Researcher: A tryptophan on a target helix stands out at this site. The target is a NIF system FeS cluster assembly NifU N-terminal domain-containing protein from Thermodesulfobacteriota, possibly just one domain of it.

Its sequence is: MDAPNETSDFWQDHSLAFLEMAFRNDHRERLEQADGHGKKTGDCGDTVEFFMNLRGDTIRHLAYDINGCMNTNACCNAVISLVEGKSMADAWEITPEQVADFLETLPDDHFHCAELVVGTLYLTLANARDNQRSPWKKMYR

The starting minibinder, 88 residues long, is: GGFEELRRQGEEAERQERRLRRVIEALKEIKPRLAPDYAARAERVIRYLRALQRYLLEWDPRSIISVAEGRRWVDDAERSLAELRAQQ

Backbone model:
């Protein structure tokens, strides 16, 4: 029921999975000439950006940048953990609910962070698909 | 200025990582002497602190979590160690 220690230690409110994703920064970087790119600003003002490199249809690397909070950072890294090494087709099937389940303790009033991050993933996948169909458009951008 | 401020923040992150390293080692030392429920809690705390340790080792000026927030969490870790030591 209540934990034996009654301190307000930060780990009591969060799973290890959440904190590992929230503390992770090793995929935070901007990539030049990514195979797919997506950027979205949510109603809360948080901004998420993905840079995706492919090998064939497989997501070889997914990098990100954000202007947002710890919850948004955790959601980005959760998405990266779920989709790196997968096909774009598999990545299209990722839902905000799956991101929240992965993190276990994403606060209910921050579920919109998962929605924002997954929405940005879909924009990134759409951009990559468009680039594969019309590669000459990247040259003029 | 800005250059000296960046140096100061990096030095603080290093200080906090050293404090945290000592807490982790102390928890590992006392864990075998704790009753099973307290030993399980010590093991969970160690796992959380290793995640924080990675963050402090990799800290840079673009980190979402400030070095000041990291310091607060190391303070929490020291309190948790003290509480578990009392349960030996």

How do they meet?

Modeller: All structures and binding outcomes here are computed, not measured. That tryptophan, W11, lies against V45, Y48 and L49 of binder helix 2 and D76, A77 and S80 of helix 3. Target F23 meets binder A51, L52, Y55, I65 and W73. From the loop between those helices, binder R62 and I64 reach target R28 and the stretch from I66 to N73.

Researcher: I only have budget for candidates that improve binding. Does Y55V in the binder qualify?

Modeller: It doesn't; predicted binding goes down. Y55, in helix 2, rests on target F23. With the smaller valine, the binder cannot be placed reliably, so its new contacts are unknown. The starting design remains the incumbent, our best so far.

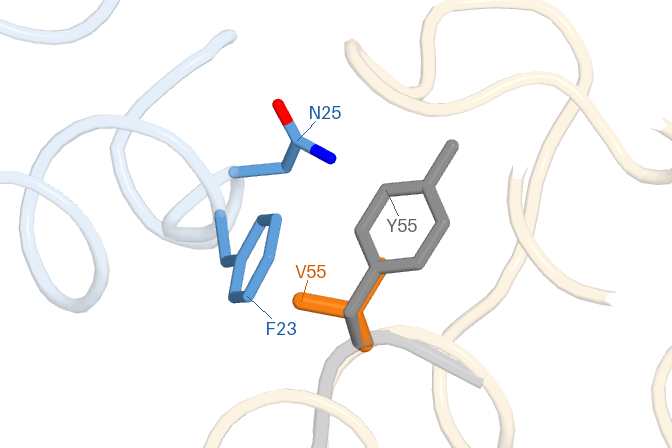
Y55V laid onto the earlier pose, with the old side chain gray, the new one orange and target F23 and N25 blue. Only one of the repeated predictions is pictured each time, with dashes for its possible hydrogen bonds; a bond that most other predictions lack is treated as absent in the text.

Researcher: Does binding get worse or better with A51L?

Modeller: Better, the prediction says. Alanine at this helix 2 position touches only target F23, while leucine also reaches L19 and E20. The longer nonpolar side chain probably covers more of the target helix, outweighing the contacts lost between binder Y48 and target S15 and between binder L52 and F23. A51L is carried forward.

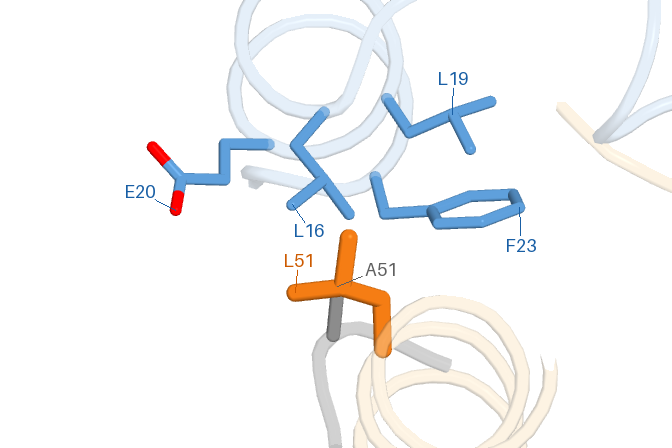
A51L with target L16, L19, E20 and F23.

Researcher: Is binding preserved if Y55V is made on this new incumbent?

Modeller: No, it's predicted to be reduced. Valine touches target F23, as tyrosine does. Binder R44 gains a hydrogen bond to the target's H14 backbone and binder S80 meets W11, while binder D76 leaves target D9. These shifts don't clearly explain the drop. The incumbent stands.

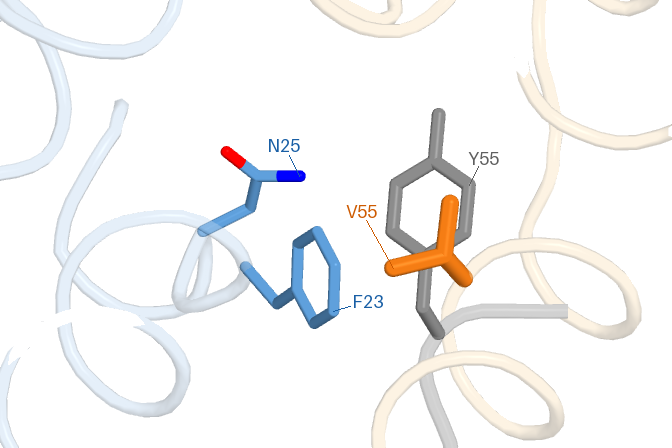
Y55V with target F23 and N25.

Researcher: Does A77V sacrifice binding strength?

Modeller: Yes, modelled strength is sacrificed. Both residues contact target W11 from helix 3, but branched valine may crowd the ring and shift the binder. Binder L49, L51 and I64 lose target W11, E20 and M70 respectively, although binder L52 regains F23. Alanine stays.

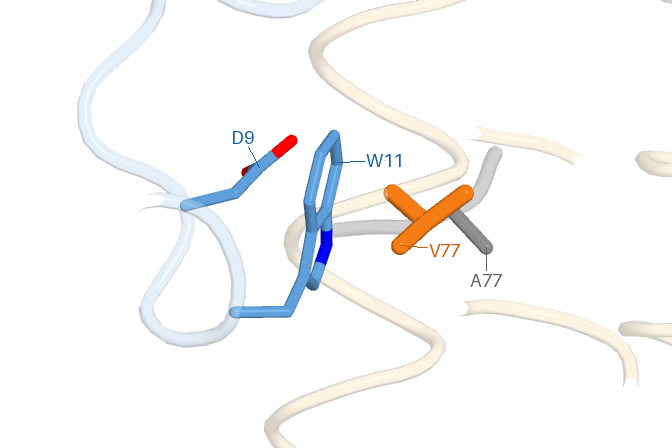
A77V with target D9 and W11.

Researcher: Does L51N qualify as an improvement?

Modeller: It doesn't; predicted binding falls steeply. Leucine lies across target L19, E20 and F23, whereas the asparagine candidate has no dependable placement on the target. A short polar amide presumably makes a poor cover for this largely nonpolar patch. Leucine is retained.

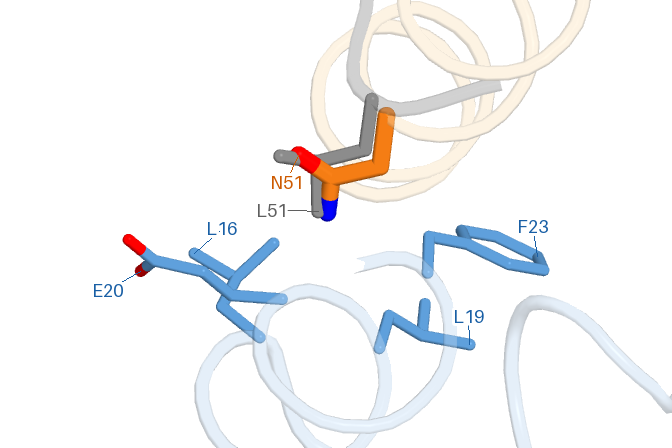
L51N with target L16, L19, E20 and F23.

Researcher: Is binding worse or better with Y48K?

Modeller: Far better, by prediction. Tyrosine in helix 2 contacts target W11, L16 and L19 and hydrogen-bonds to the H14 backbone. Lysine keeps all that and adds a hydrogen bond to the W11 backbone. Its flexible carbon chain probably supplies the packing while its amine reaches backbone carbonyls.

Elsewhere, binder L52 settles against target W11 and F23, and the backbone of binder W73 bonds to W11. Binder D76 loses target D9 and W11, and binder R79 loses a salt bridge to D9. The incumbent now carries A51L and Y48K.

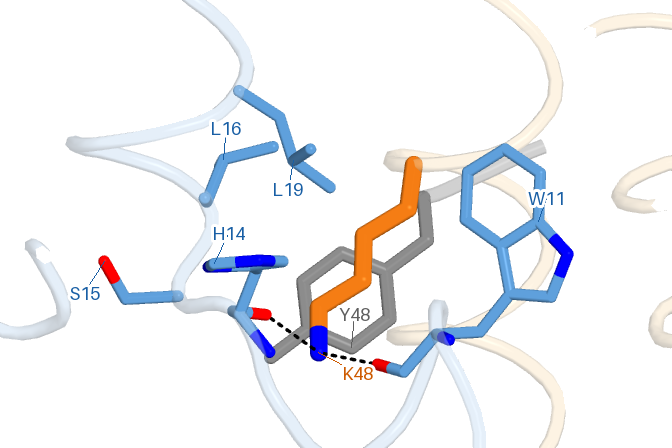
Y48K with target W11, H14, S15, L16 and L19.

Researcher: Is binding preserved in the I64F candidate?

Modeller: No, computed binding is reduced. This loop isoleucine sits against target R28, I66, C69 and N73. Phenylalanine keeps those neighbours and adds M70, so the contacts alone don't account for the loss. The rigid ring may fit the space less well. Isoleucine stays.

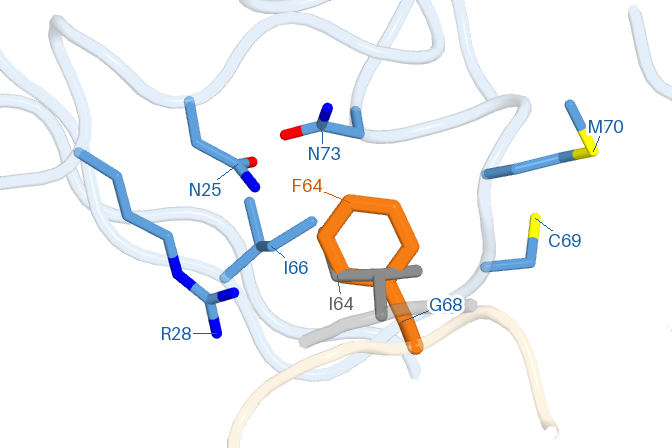
I64F with target R28, I66, C69, M70 and N73.

Researcher: Does L51W sacrifice binding strength?

Modeller: Yes, a great deal of predicted strength. Tryptophan keeps leucine's contacts with target E20 and F23 but loses L19. Its broad ring is probably too bulky to settle where leucine does, suggesting that hydrophobicity alone is not enough. The replacement is dropped.

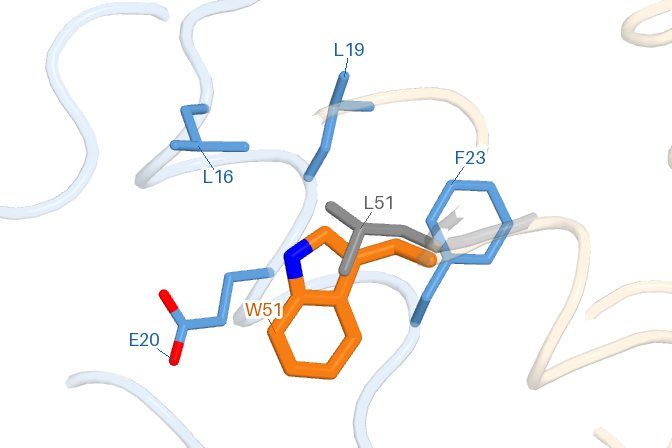
L51W with target L16, L19, E20 and F23.

Researcher: Does L52V earn a place in my budget?

Modeller: It doesn't; predicted binding is flat. Either side chain touches target W11 and F23 from helix 2. Other contacts trade off: binder K48 switches a backbone hydrogen bond from target W11 to Q12, binder V45 and D76 engage W11, and binder I64 and I65 lose target R28 and F23 respectively. The incumbent keeps leucine.

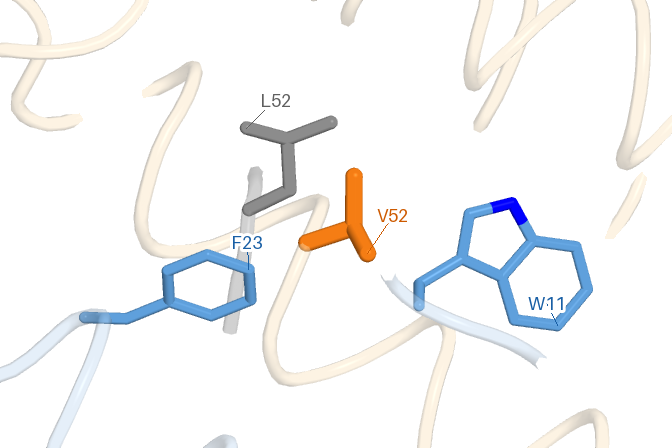
L52V with target W11 and F23.

Researcher: Does binding get worse or better with L51K?

Modeller: Far worse, as modelled. Lysine keeps target F23, exchanges L19 for L16 and forms a salt bridge with E20. That charge pair apparently cannot repay the loss of leucine's nonpolar fit against L19. Leucine remains.

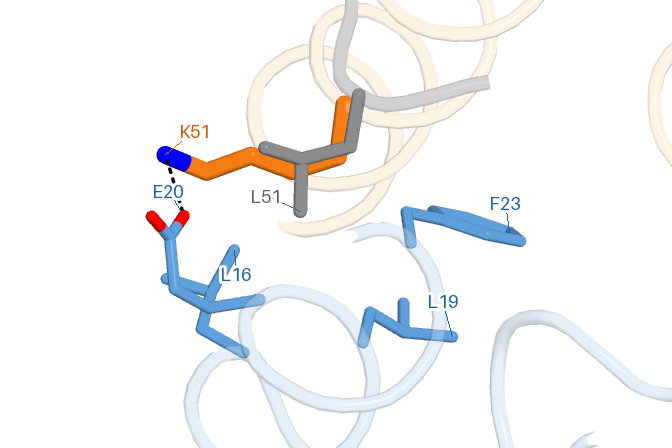
L51K with target L16, L19, E20 and F23.

Researcher: Is binding preserved with Y38F?

Modeller: Yes, essentially preserved in the prediction. Neither ring makes a lasting target contact from this part of helix 2, which is probably why removing the hydroxyl matters little. The incumbent is unchanged.

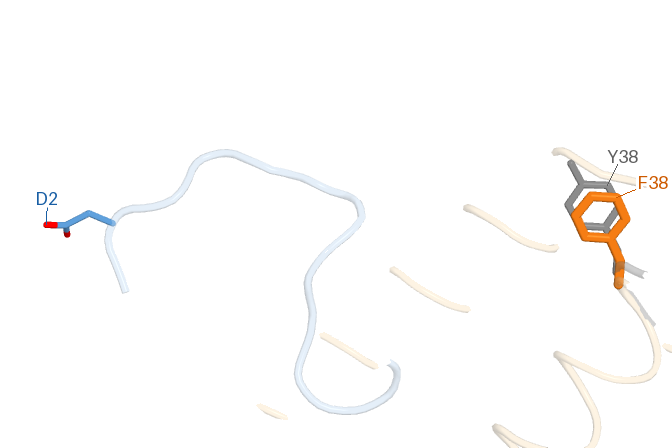
Y38F with target D2.

Researcher: Does E83P cost binding strength?

Modeller: No, expected strength is preserved. The helix 3 glutamate only grazes target Q12, and proline has no persistent contact. Proline can disrupt helices, but no binding penalty shows here. The replacement is not carried forward.

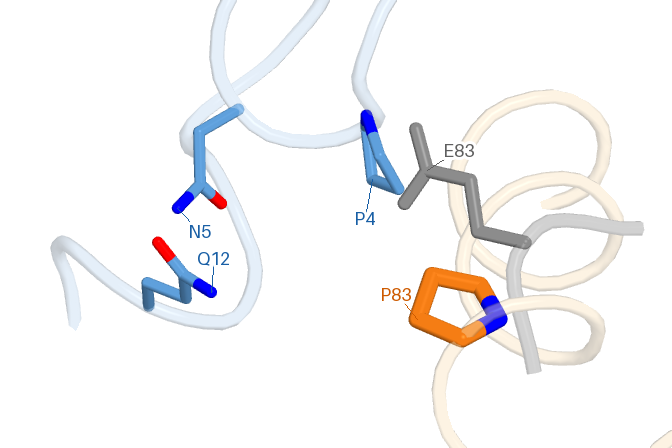
E83P with target P4, N5 and Q12.

Researcher: Does R79Y qualify as improving binding?

Modeller: It doesn't; computed binding is level. In the incumbent, this helix 3 arginine has no stable target partner. Tyrosine leans on target N5, but that loop contact seems to add little. Arginine stays.

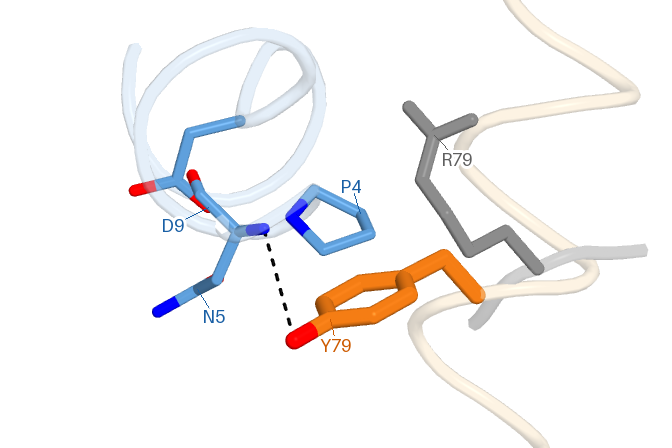
R79Y with target P4, N5 and D9.

Researcher: On the present incumbent, is binding worse or better with Y55V?

Modeller: Better, according to the prediction. Valine keeps tyrosine's contact with target F23, and binder K48 gains packing against target S15. This candidate differs from the previous Y55V candidate only by Y48K, so the effect of valine appears to depend on position 48. Lysine may seat the helix in a way that suits a smaller neighbour for F23. Y55V joins the incumbent.

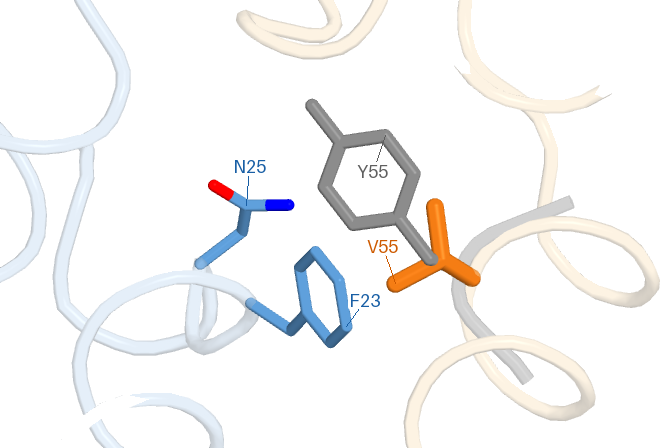
Y55V with target F23 and N25.

Researcher: Is binding preserved in the D76N candidate?

Modeller: No, it's predicted to fall. Aspartate in helix 3 rests against target D9. Asparagine removes a like charge, contacts D9 and W11, and hydrogen-bonds to both and to target Q12. That looks favorable, yet binder I64 loses target C69, and the contacts leave the decline largely unexplained. Aspartate is retained.

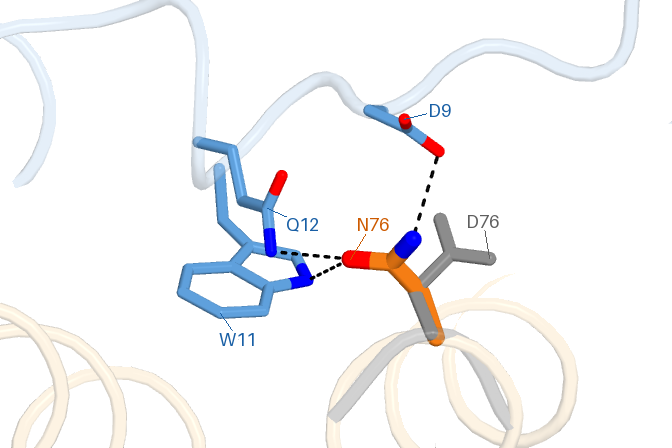
D76N with target D9, W11 and Q12, the old binder laid onto the new pose.

Researcher: Does R41L sacrifice binding strength?

Modeller: No, modelled strength holds. This helix 2 arginine merely brushes target Q12, and leucine finds no steady partner, so there seems little to lose. The incumbent stands.

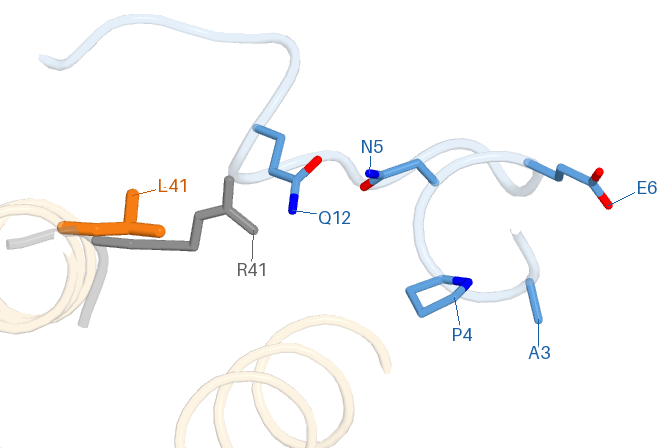
R41L with target A3, P4, N5, E6 and Q12.

Researcher: Would R41T qualify for my budget?

Modeller: It wouldn't; predicted binding is flat. Threonine skims target A3 and Q12, where arginine skims Q12. Charged, nonpolar and small polar residues all fare alike, suggesting a peripheral position. Arginine stays.

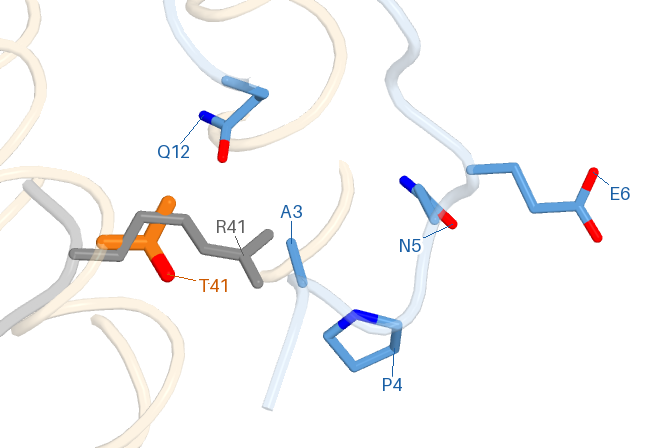
R41T with target A3, P4, N5, E6 and Q12.

Researcher: Does binding get worse or better with R79S?

Modeller: Most likely neither, going by the prediction. Arginine now has only glancing contact with target T7 and D9, and the shorter serine has no consistent contact. As with tyrosine here, little seems to depend on the side chain. The incumbent is unchanged.

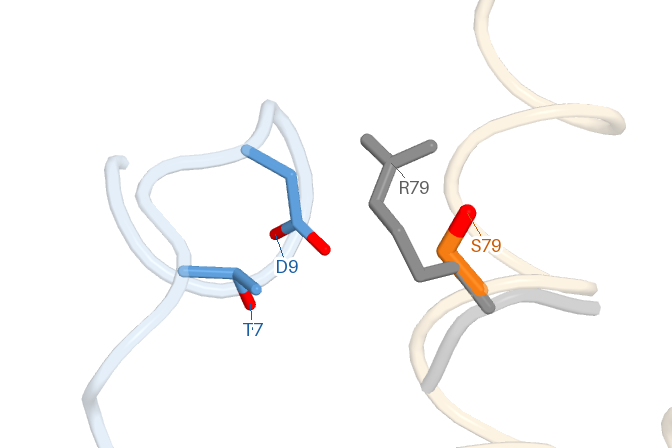
R79S with target T7 and D9.

Researcher: Which design is best overall?

Modeller: The one carrying Y48K, A51L and Y55V. It is predicted to bind far better than the start, with a confidently modelled interface.

Its sequence is: GGFEELRRQGEEAERQERRLRRVIEALKEIKPRLAPDYAARAERVIRKLRLLQRVLLEWDPRSIISVAEGRRWVDDAERSLAELRAQQ

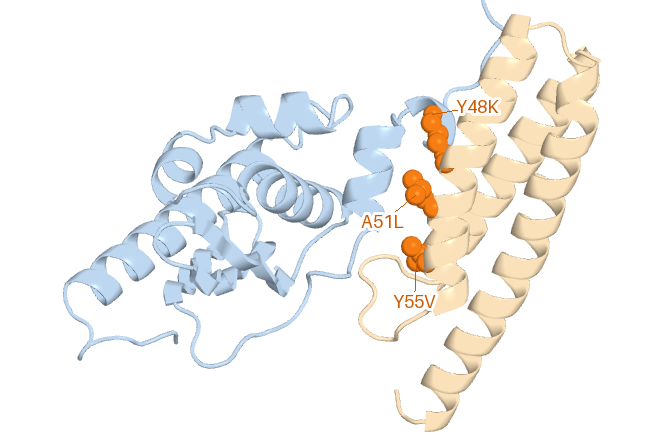
The whole final complex, with the target pale blue, the binder pale orange and side chains that differ from the start as orange spheres.

Researcher: What does this target want from a binder?

Modeller: The predictions favor close packing around target W11 and F23, with binder L52 and W73 spanning both, L49 on W11 and I65 on F23. At binder position 48 they favor lysine, which lies along W11 and bonds to the target backbone. At 51 they favor a medium nonpolar side chain, leucine, across target L19, E20 and F23. Valine is preferred at 55 only with K48 present, while 52 accepts leucine or valine. In the binder loop, the R62 backbone bonds to target R28, and isoleucine suits 64.

They argue against asparagine, lysine or tryptophan at 51, valine at 77, phenylalanine at 64 and asparagine at 76, even where a salt bridge or extra hydrogen bonds appear. The replacements at binder positions 38, 41, 79 and 83 leave predicted binding about the same, so the fit around target W11 and F23 deserves attention first.